The target is a TonB C-terminal domain-containing protein from Polaribacter.

Target sequence: MKKLSIVLVISLMTVFSSFANNNDDKVKEEVNNKLRNKIENLLGDYQNILDNSEEKTSVKFLINRKGEIIVLSVNTNKQNIANYIKTKLNYKRTAIKNVKFLKAYTLPIKFVKE

Starting antibody Fv, with VH and VL each numbered sequentially: VH: QVQLQQSGAELVKPGASVKLSCKASGYNFTDHNIYWVKQRPGQGLEWIGEINPVFGLTNFNEKFKSKATLTVDKSSSTAYMQLSSLTSEDSAVYYCTRPEGDNYWGQGTLVTVSA VL: DIQMTQSPASLSVSVGETVTITCRASENIGKTLAWYQQKQGKSPQLLVYATSELDDGVPSRFSGSGSGTQYSLKINSLQSEDFGSYYCQHNYENVLTFGGGTKLEIK

Here is the predicted structure of the unmutated complex.
């Protein structure tokens, strides 16, 4: 049984809008949850890349206008972890409605050895 | 509304340390990294580093790795930057900012290093 | 590290003129360039992200362009509220760098 312990997707876009906050807040929360779940599923079975009982990192990415994930950076000095994340996420199509294109997100990731 | 409220101005002596705060409100604090930026009087902007509030993971401009220490307190939604071994070159306005998603900046904290 | 060369360092212009500010990166930064405006005594504010995308509420007289290592911010029909300092910024490969800035002053 394999499980990512924590995956967070950070996305906020409408705070500068003077009057469009009520329904926009709900839509953003839904987009964030769907994007987090999609990325968690894409990362898949990571057990073979772990040396330690856990690895904490974060990924910065954007969604291009084709709806694909583009990884901008991975905060780790372990190249195998960075390569795993890039391989699993880059160019994967999200198909998530209302996603804000070309804005950067940061997703903290904790891999746990079972 | 999202706000980044920074601590007040500091007047400190050379060789001392100072700890600056940046209190976030209006969003879930753990959703976004906090970045720190230095601006000397009449000068441009200089990135110091960033911190991920979930795990406390940091990423630094190499120039500032030994100068700055970044921490967070999740329970108070506050990010901190400690500057050590202060010299006159550290006299500046320091900003916290949340550039990911929608972009927000704190109002800045003036640090003056004077004998 | 990626160096950002921003030009001009200062520019004296009149209301109604069109200005172009340029930013050159020492390496390809993949269109991850942003532009910030800073009015005197204020915090910086985002104008443009991802090279050409205007942030919400930014007037259409601002436009960004570029690719690879060469990027520009254009301000058409300059208004009195546009005076201040402008900075390019990239965030690529765990490095965040600002350009040296451009001070835009009334002629």
């Amino acid at each position: 049984m394999k499980k990512l312990s924590i995956v967070l997707v950070i996305s906020l876009m409408t705070v500068f809008s003077s009057f469009a906050n009520n329904n926009d807040d709900k839509v953003k929360e839904e987009v964030n949850n769907k994007l987090r779940n999609k990325i968690e599923n894409l990362l898949g079975d990571y057990q073979n890349i772990l040396d330690n009982s856990e690895e904490k990192t974060s990924v910065k990415f954007l969604i291009n206008r084709k709806g694909e994930i583009i990884v901008l950076s991975v905060n780790t000095n372990k190249q195998n972890i960075a390569n795993y994340i890039k391989t699993k996420l880059n160019y994967k199509r999200t198909a998530i409605k209302n996603v804000k294109f070309l804005k950067a997100y940061t997703l903290p990731i904790k891999f746990v050895k079972e | 509304q999202v706000q980044l409220q920074q601590s007040g101005a500091e007047l400190v002596k050379p060789g001392a340390s100072v700890k600056l705060s940046c209190k976030a409100s209006g969003y879930n604090f753990t959703d976004h990294n906090i970045y720190w930026v230095k601006q000397r009087p009449g000068q441009g902007l200089e990135w110091i580093g960033e911190i991920n509030p979930v795990f406390g993971l940091t990423n630094f401009n190499e120039k500032f790795k030994s100068k700055a220490t970044l921490t967070v307190d999740k329970s108070s939604s506050t990010a901190y930057m400690q500057l050590s071994s202060l010299t006159s070159e550290d006299s500046a306005v320091y900003y916290c900012t949340r550039p990911e998603g929608d972009n927000y900046w704190g109002q800045g904290t003036l640090v003056t290093v004077s004998a | 590290d990626i160096q950002m060369t921003q030009s001009p360092a200062s520019l004296s212009v009149s209301v109604g003129e069109t200005v172009t500010i340029t930013c050159r990166a020492s390496e390809n930064i993949g269109k991850t360039l942003a532009w910030y405006q800073q009015k005197q005594g204020k915090s910086p504010q985002l104008l443009v992200y991802a090279t050409s995308e205007l942030d919400d509420g930014v007037p259409s007289r601002f436009s960004g362009s570029g690719s690879g290592t060469q990027y520009s911010l254009k301000i058409n029909s300059l208004q009195s509220e546009d005076f201040g300092s402008y900075y390019c910024q990239h965030n690529y490969e765990n490095v965040l760098t600002f350009g040296g800035g451009t001070k835009l002053e009334i002629k």

Nothing here is measured in the laboratory: every structure and every outcome is a computed prediction.

The first mutant combines VH L57K with VL Y49W, and its predicted binding is far worse than that of the starting design. Originally, VH L57 in CDR-H2 rests against target T57, and the framework residue VL Y49 lies against target L102 and K103. The mutant cannot be placed reliably on the target. Either the new charge or the bulkier ring could be responsible, and neither is kept.

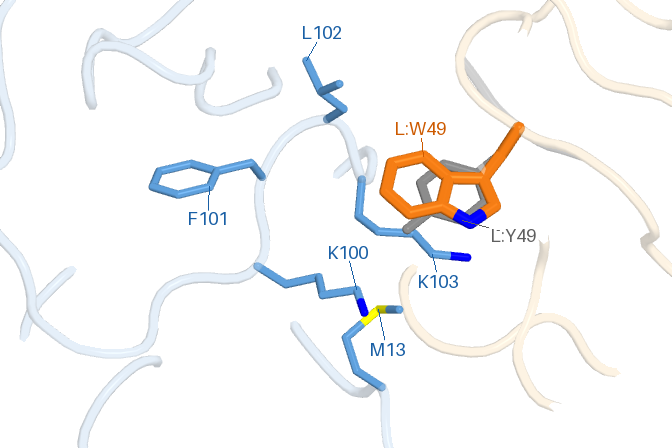
VL Y49W laid onto the earlier design's pose near target L102 and K103, with the old side chain gray, the new one orange and target residues blue. In every panel, a dashed line is a polar contact in that particular model; the discussion ignores those that don't recur across predictions.

With VH G101L, in CDR-H3, the predicted affinity increases. Glycine offers only a backbone hydrogen bond to target A104. Leucine lies against target K100 and Y105, and its backbone hydrogen-bonds to target K103. An aromatic ring and the hydrocarbon stem of a lysine are good partners for a nonpolar side chain, so the gain probably comes from filling unused space. This mutant becomes the running best.

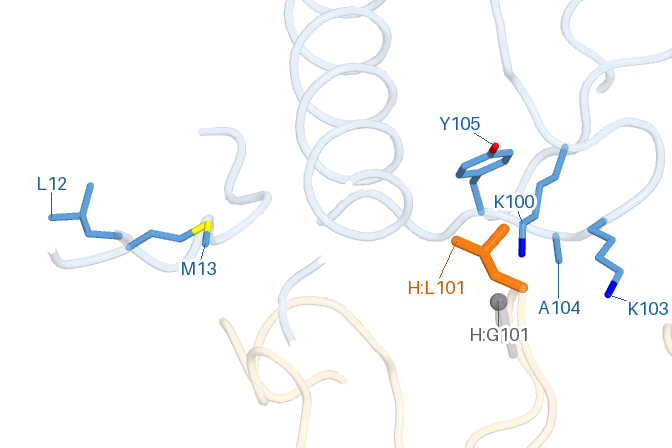
VH G101L with target K100, K103, A104 and Y105.

With VH N59G, the binder may well bind far less tightly. This CDR-H2 asparagine only grazes target N75, yet without it no dependable pose emerges. So slight a contact does not explain the loss, although glycine may loosen the structure that supports neighboring residues. N59 stays.

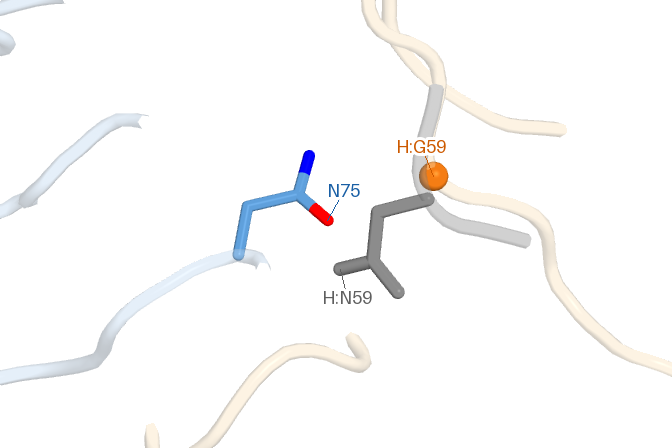
VH N59G with target N75.

Set against the running best, the VH L57R mutant is predicted to bind more weakly. Leucine contacts target K56 and T57, whereas arginine forms a salt bridge with target E40 in a different pose. A positive charge may be unwelcome beside target K56, which would also fit the earlier mutant containing L57K. A new salt bridge is no guarantee of a better interface, and leucine is retained.

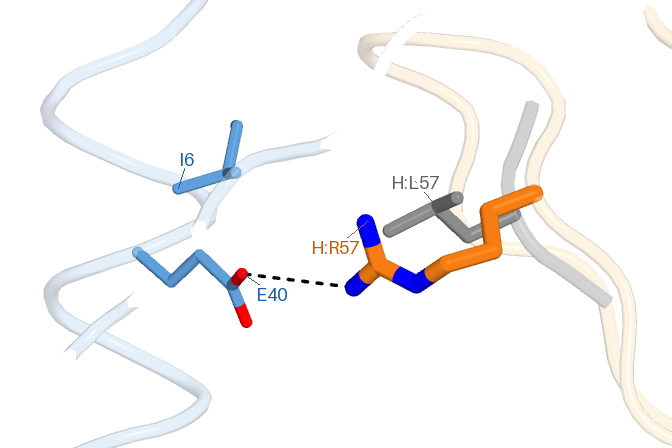
VH L57R with target I6 and E40, the old binder laid onto the new pose.

Introducing VH D102Q together with VL T32V is expected to leave binding about the same. In CDR-H3, the aspartate's salt bridge with target K28 gives way to a contact between glutamine and target M13, and the pose shifts. VL residue 32, in CDR-L1, brushes target L72 as either threonine or valine. The new contact may offset the lost one, but neither change is adopted.

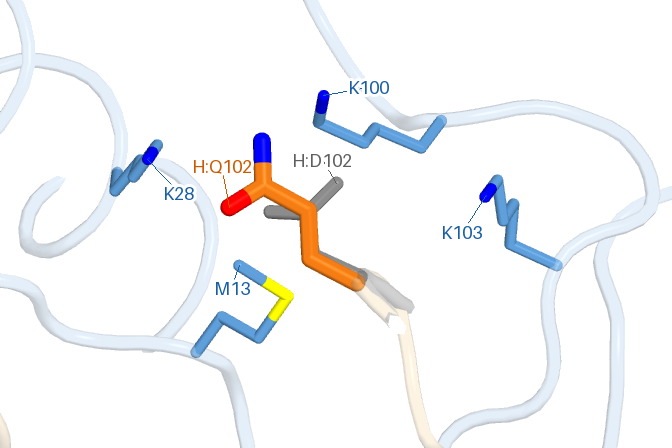
VH D102Q with target M13, K28, K100 and K103.

For VH N52H plus VH L101I, the predicted result is equivalent to the running best. Histidine in CDR-H2 sits more fully against target T106 and P108 than asparagine does, and VH N33 gains a hydrogen bond to T106. Isoleucine preserves leucine's contacts with target K100, K103 and Y105, suggesting that either aliphatic shape can serve. The added contacts bring no net benefit, and the pair is set aside.

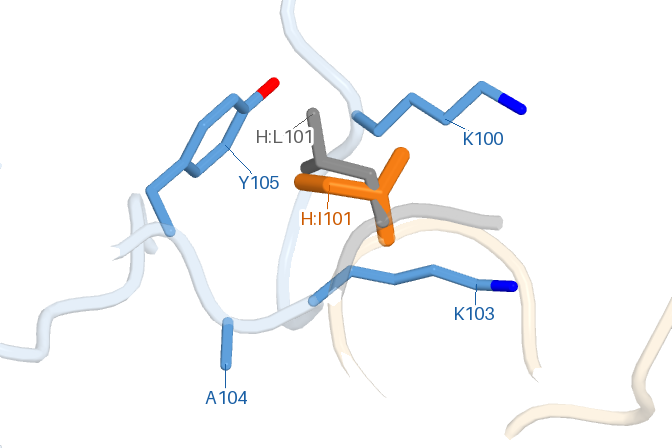
VH L101I with target K100, K103, A104 and Y105.

The VH N28T mutant maintains its predicted affinity. In CDR-H1, a glancing contact with target S11 is replaced by threonine resting on target L12. The exchange seems to matter little, and asparagine remains.

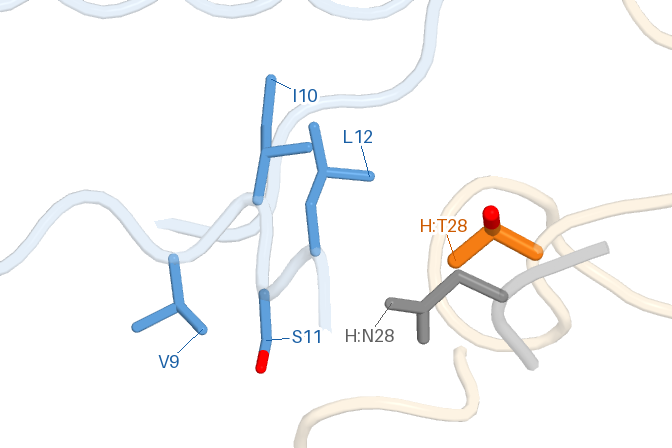
VH N28T with target S11 and L12.

With VH V54I and VL D55N, the binder is likely to hold the target much more weakly. In the running best, VH V54 in CDR-H2 fits against target V7 and P108, while VL D55 in CDR-L2 forms a salt bridge with target K103. The mutant has no trustworthy pose. Isoleucine may crowd a snug site, and asparagine removes the charge that pairs with lysine, but the two effects cannot be separated. Both changes are dropped.

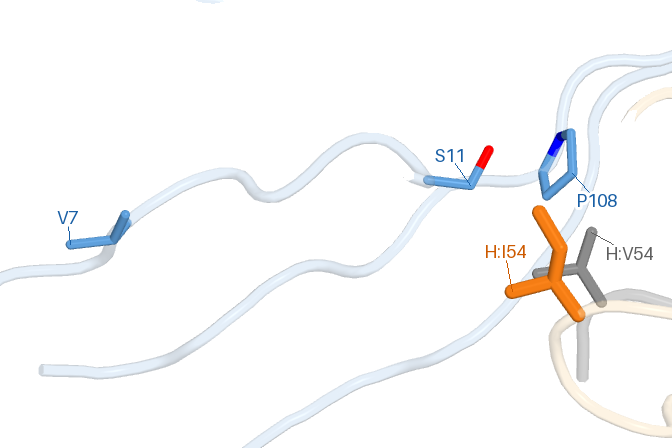
VH V54I with target V7, S11 and P108.

Relative to the running best, the mutant carrying VH D31S and VL K31I is predicted to bind more tightly. In CDR-H1, aspartate lies against target V9, whereas serine lightly touches target E29, N32 and T106. In CDR-L1, lysine has no lasting contact, whereas isoleucine just reaches target L102. The pose shifts, and VL Y92 settles against target L72. Removing two charges from near nonpolar surface may allow a better fit, although this mutant cannot apportion the credit. Both changes enter the running best.

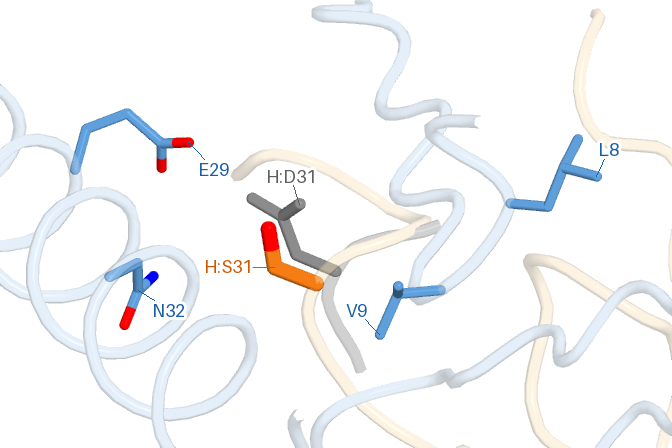
VH D31S with target L8, V9, E29 and N32.

Introducing VH N52E raises predicted binding. Asparagine skims target S58, T106 and P108, and glutamate skims only S58 and P108, so the contacts do not account for the gain. Added negative charge may suit this lysine-rich target, but E52 forms no salt bridge in the model. The change is carried forward.

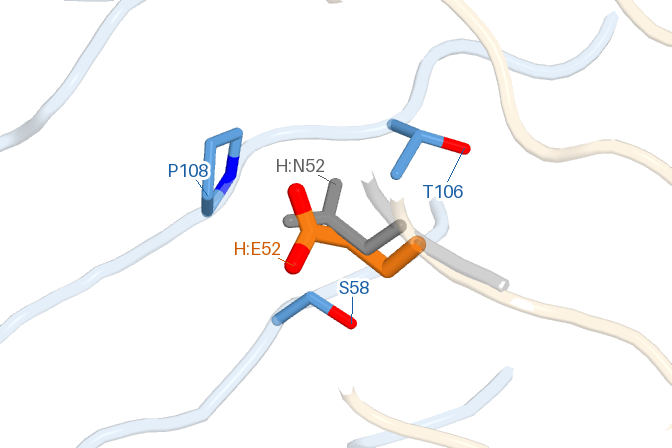
VH N52E with target S58, T106 and P108.

For VL E93N, in CDR-L3, the comparison with the running best predicts equivalent binding. The salt bridge with target K86 disappears, a backbone hydrogen bond to target S73 appears, and the main-chain pairing with target L72 persists. That pairing needs no particular side chain, which may explain the tolerance. E93 is left in place.

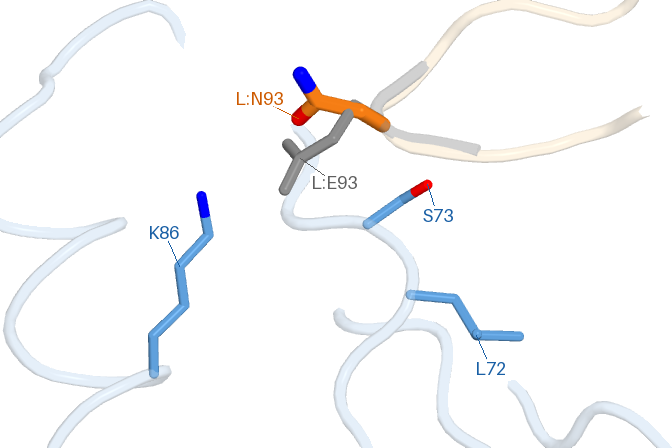
VL E93N with target L72, S73 and K86.

With VL D55E and VL Y92I, the computed affinity holds steady. The longer acid still pairs with target K103, while isoleucine in CDR-L3 makes less contact with target L72 than tyrosine does. Elsewhere, VH D102 loses a salt bridge with K103, VH N28 meets target M13, and VL N94 gains a hydrogen bond to target S73. These gains and losses appear to balance, and the running best is unchanged.

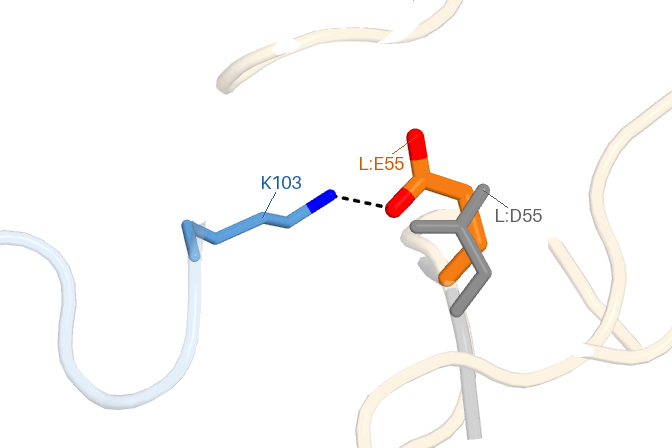
VL D55E with target K103.

With VH N28T, now on the updated running best, the binder may well bind just as before. Asparagine here contacts target S11 and V15, and threonine contacts target T14 instead. Again a different partner brings no advantage, and the change is not kept.

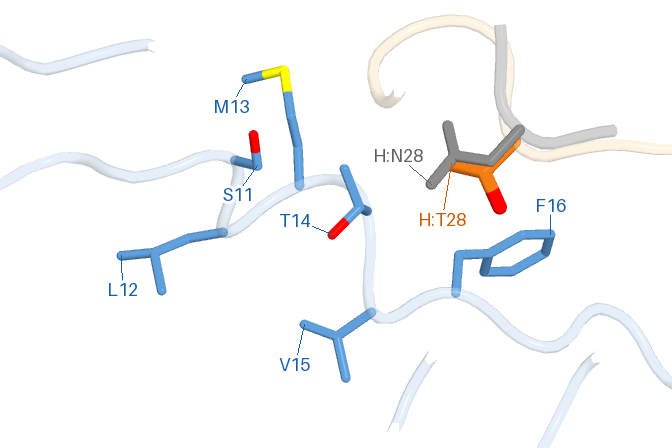
VH N28T with target S11, T14 and V15.

Against the running best, the mutant with VH D102N and VL Y49L is predicted to bind more weakly. D102 now forms salt bridges with target K28, K100 and K103, whereas neutral asparagine merely grazes K103. VL L49 keeps the tyrosine's contact with K103 but not with target L102, and VL Y92 loses its hold on target L72. Either change could be costly. The mutant containing D102Q tolerates a neutral residue, but in a background where the aspartate has only one lysine partner. Both original residues stay.

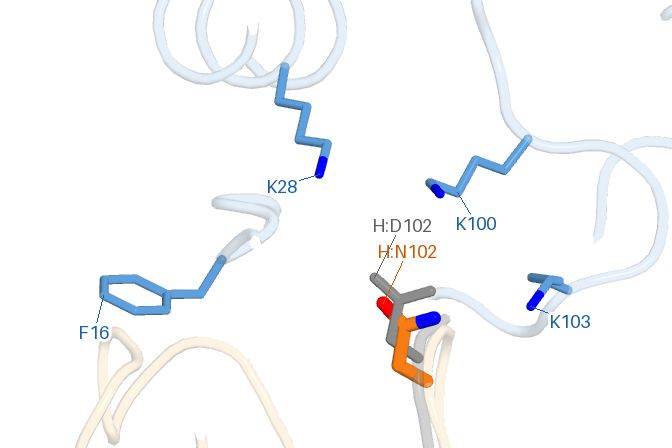
VH D102N with target K28, K100 and K103.

Introducing VH N28W should leave binding essentially intact, according to the prediction. Tryptophan lies against target L12 and T14 in place of asparagine's S11 and V15. Since small polar residues and a large aromatic one fare alike, this position seems to contribute little specificity. The change is not adopted.

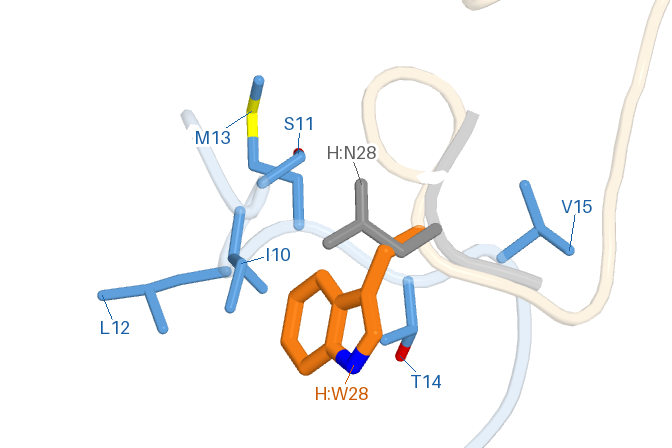
VH N28W with target S11, L12, T14 and V15.

For VH S31D, which restores the starting residue, predicted binding is equivalent to the running best. Serine lightly touches target S11 and T106, while aspartate hydrogen-bonds to S11. This suggests that VL K31I supplies the earlier gain from the paired changes, with the caveat that VH E52 is now present too. Serine is retained.

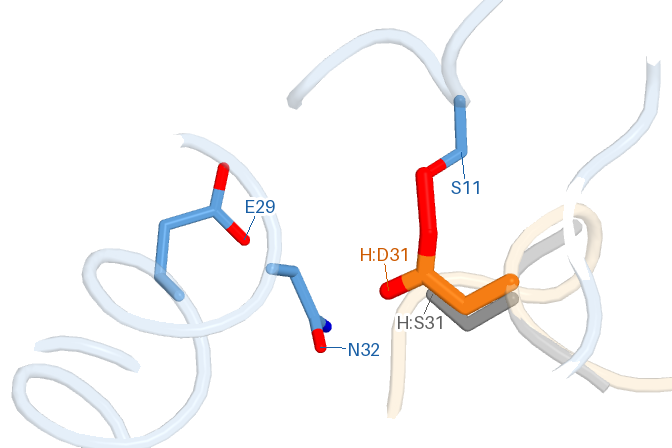
VH S31D with target S11, E29 and N32.

The best design overall carries VH D31S, N52E and G101L with VL K31I. It is predicted to bind far better than the starting design, with a confidently modelled interface.

Final sequence: VH: QVQLQQSGAELVKPGASVKLSCKASGYNFTSHNIYWVKQRPGQGLEWIGEIEPVFGLTNFNEKFKSKATLTVDKSSSTAYMQLSSLTSEDSAVYYCTRPELDNYWGQGTLVTVSA VL: DIQMTQSPASLSVSVGETVTITCRASENIGITLAWYQQKQGKSPQLLVYATSELDDGVPSRFSGSGSGTQYSLKINSLQSEDFGSYYCQHNYENVLTFGGGTKLEIK

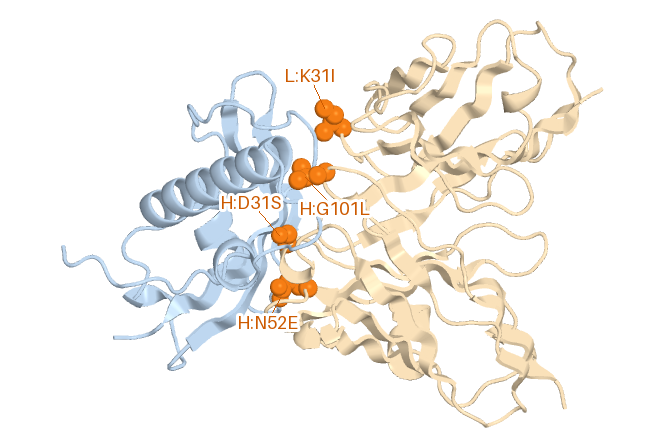
The final complex, with the target pale blue, the binder pale orange and the side chains that differ from the start as orange spheres.

The predictions favor a binder that covers the target's stretch from K100 to K110 with nonpolar side chains and meets its lysines with acids. VH 101 suits leucine, and apparently isoleucine, against target K100 and Y105. VH V54 and F55 cover target P108, VH L57 rests on target T57, and VL Y49 and A50 meet target L102, with nonpolar VL I31 nearby. Among the acids, VH D102 engages target K28, K100 and K103, and aspartate or glutamate at VL 55 also pairs with K103. Glutamate is favored at VH 52 for less clear reasons. The salt bridges from VH E50 to target K60 and from VL E53 to target R65, like the hydrogen bonds of VH Y35 and E100, appear in both the starting and final models but remain untested.

VH 28, VH 31 and VL 93 tolerate the alternatives tried. The predictions argue against positive charge at VH 57 and glycine at VH 59. On the weaker evidence of paired changes, they also discourage replacing VL Y49, enlarging VH V54 or neutralizing the acids around target K103.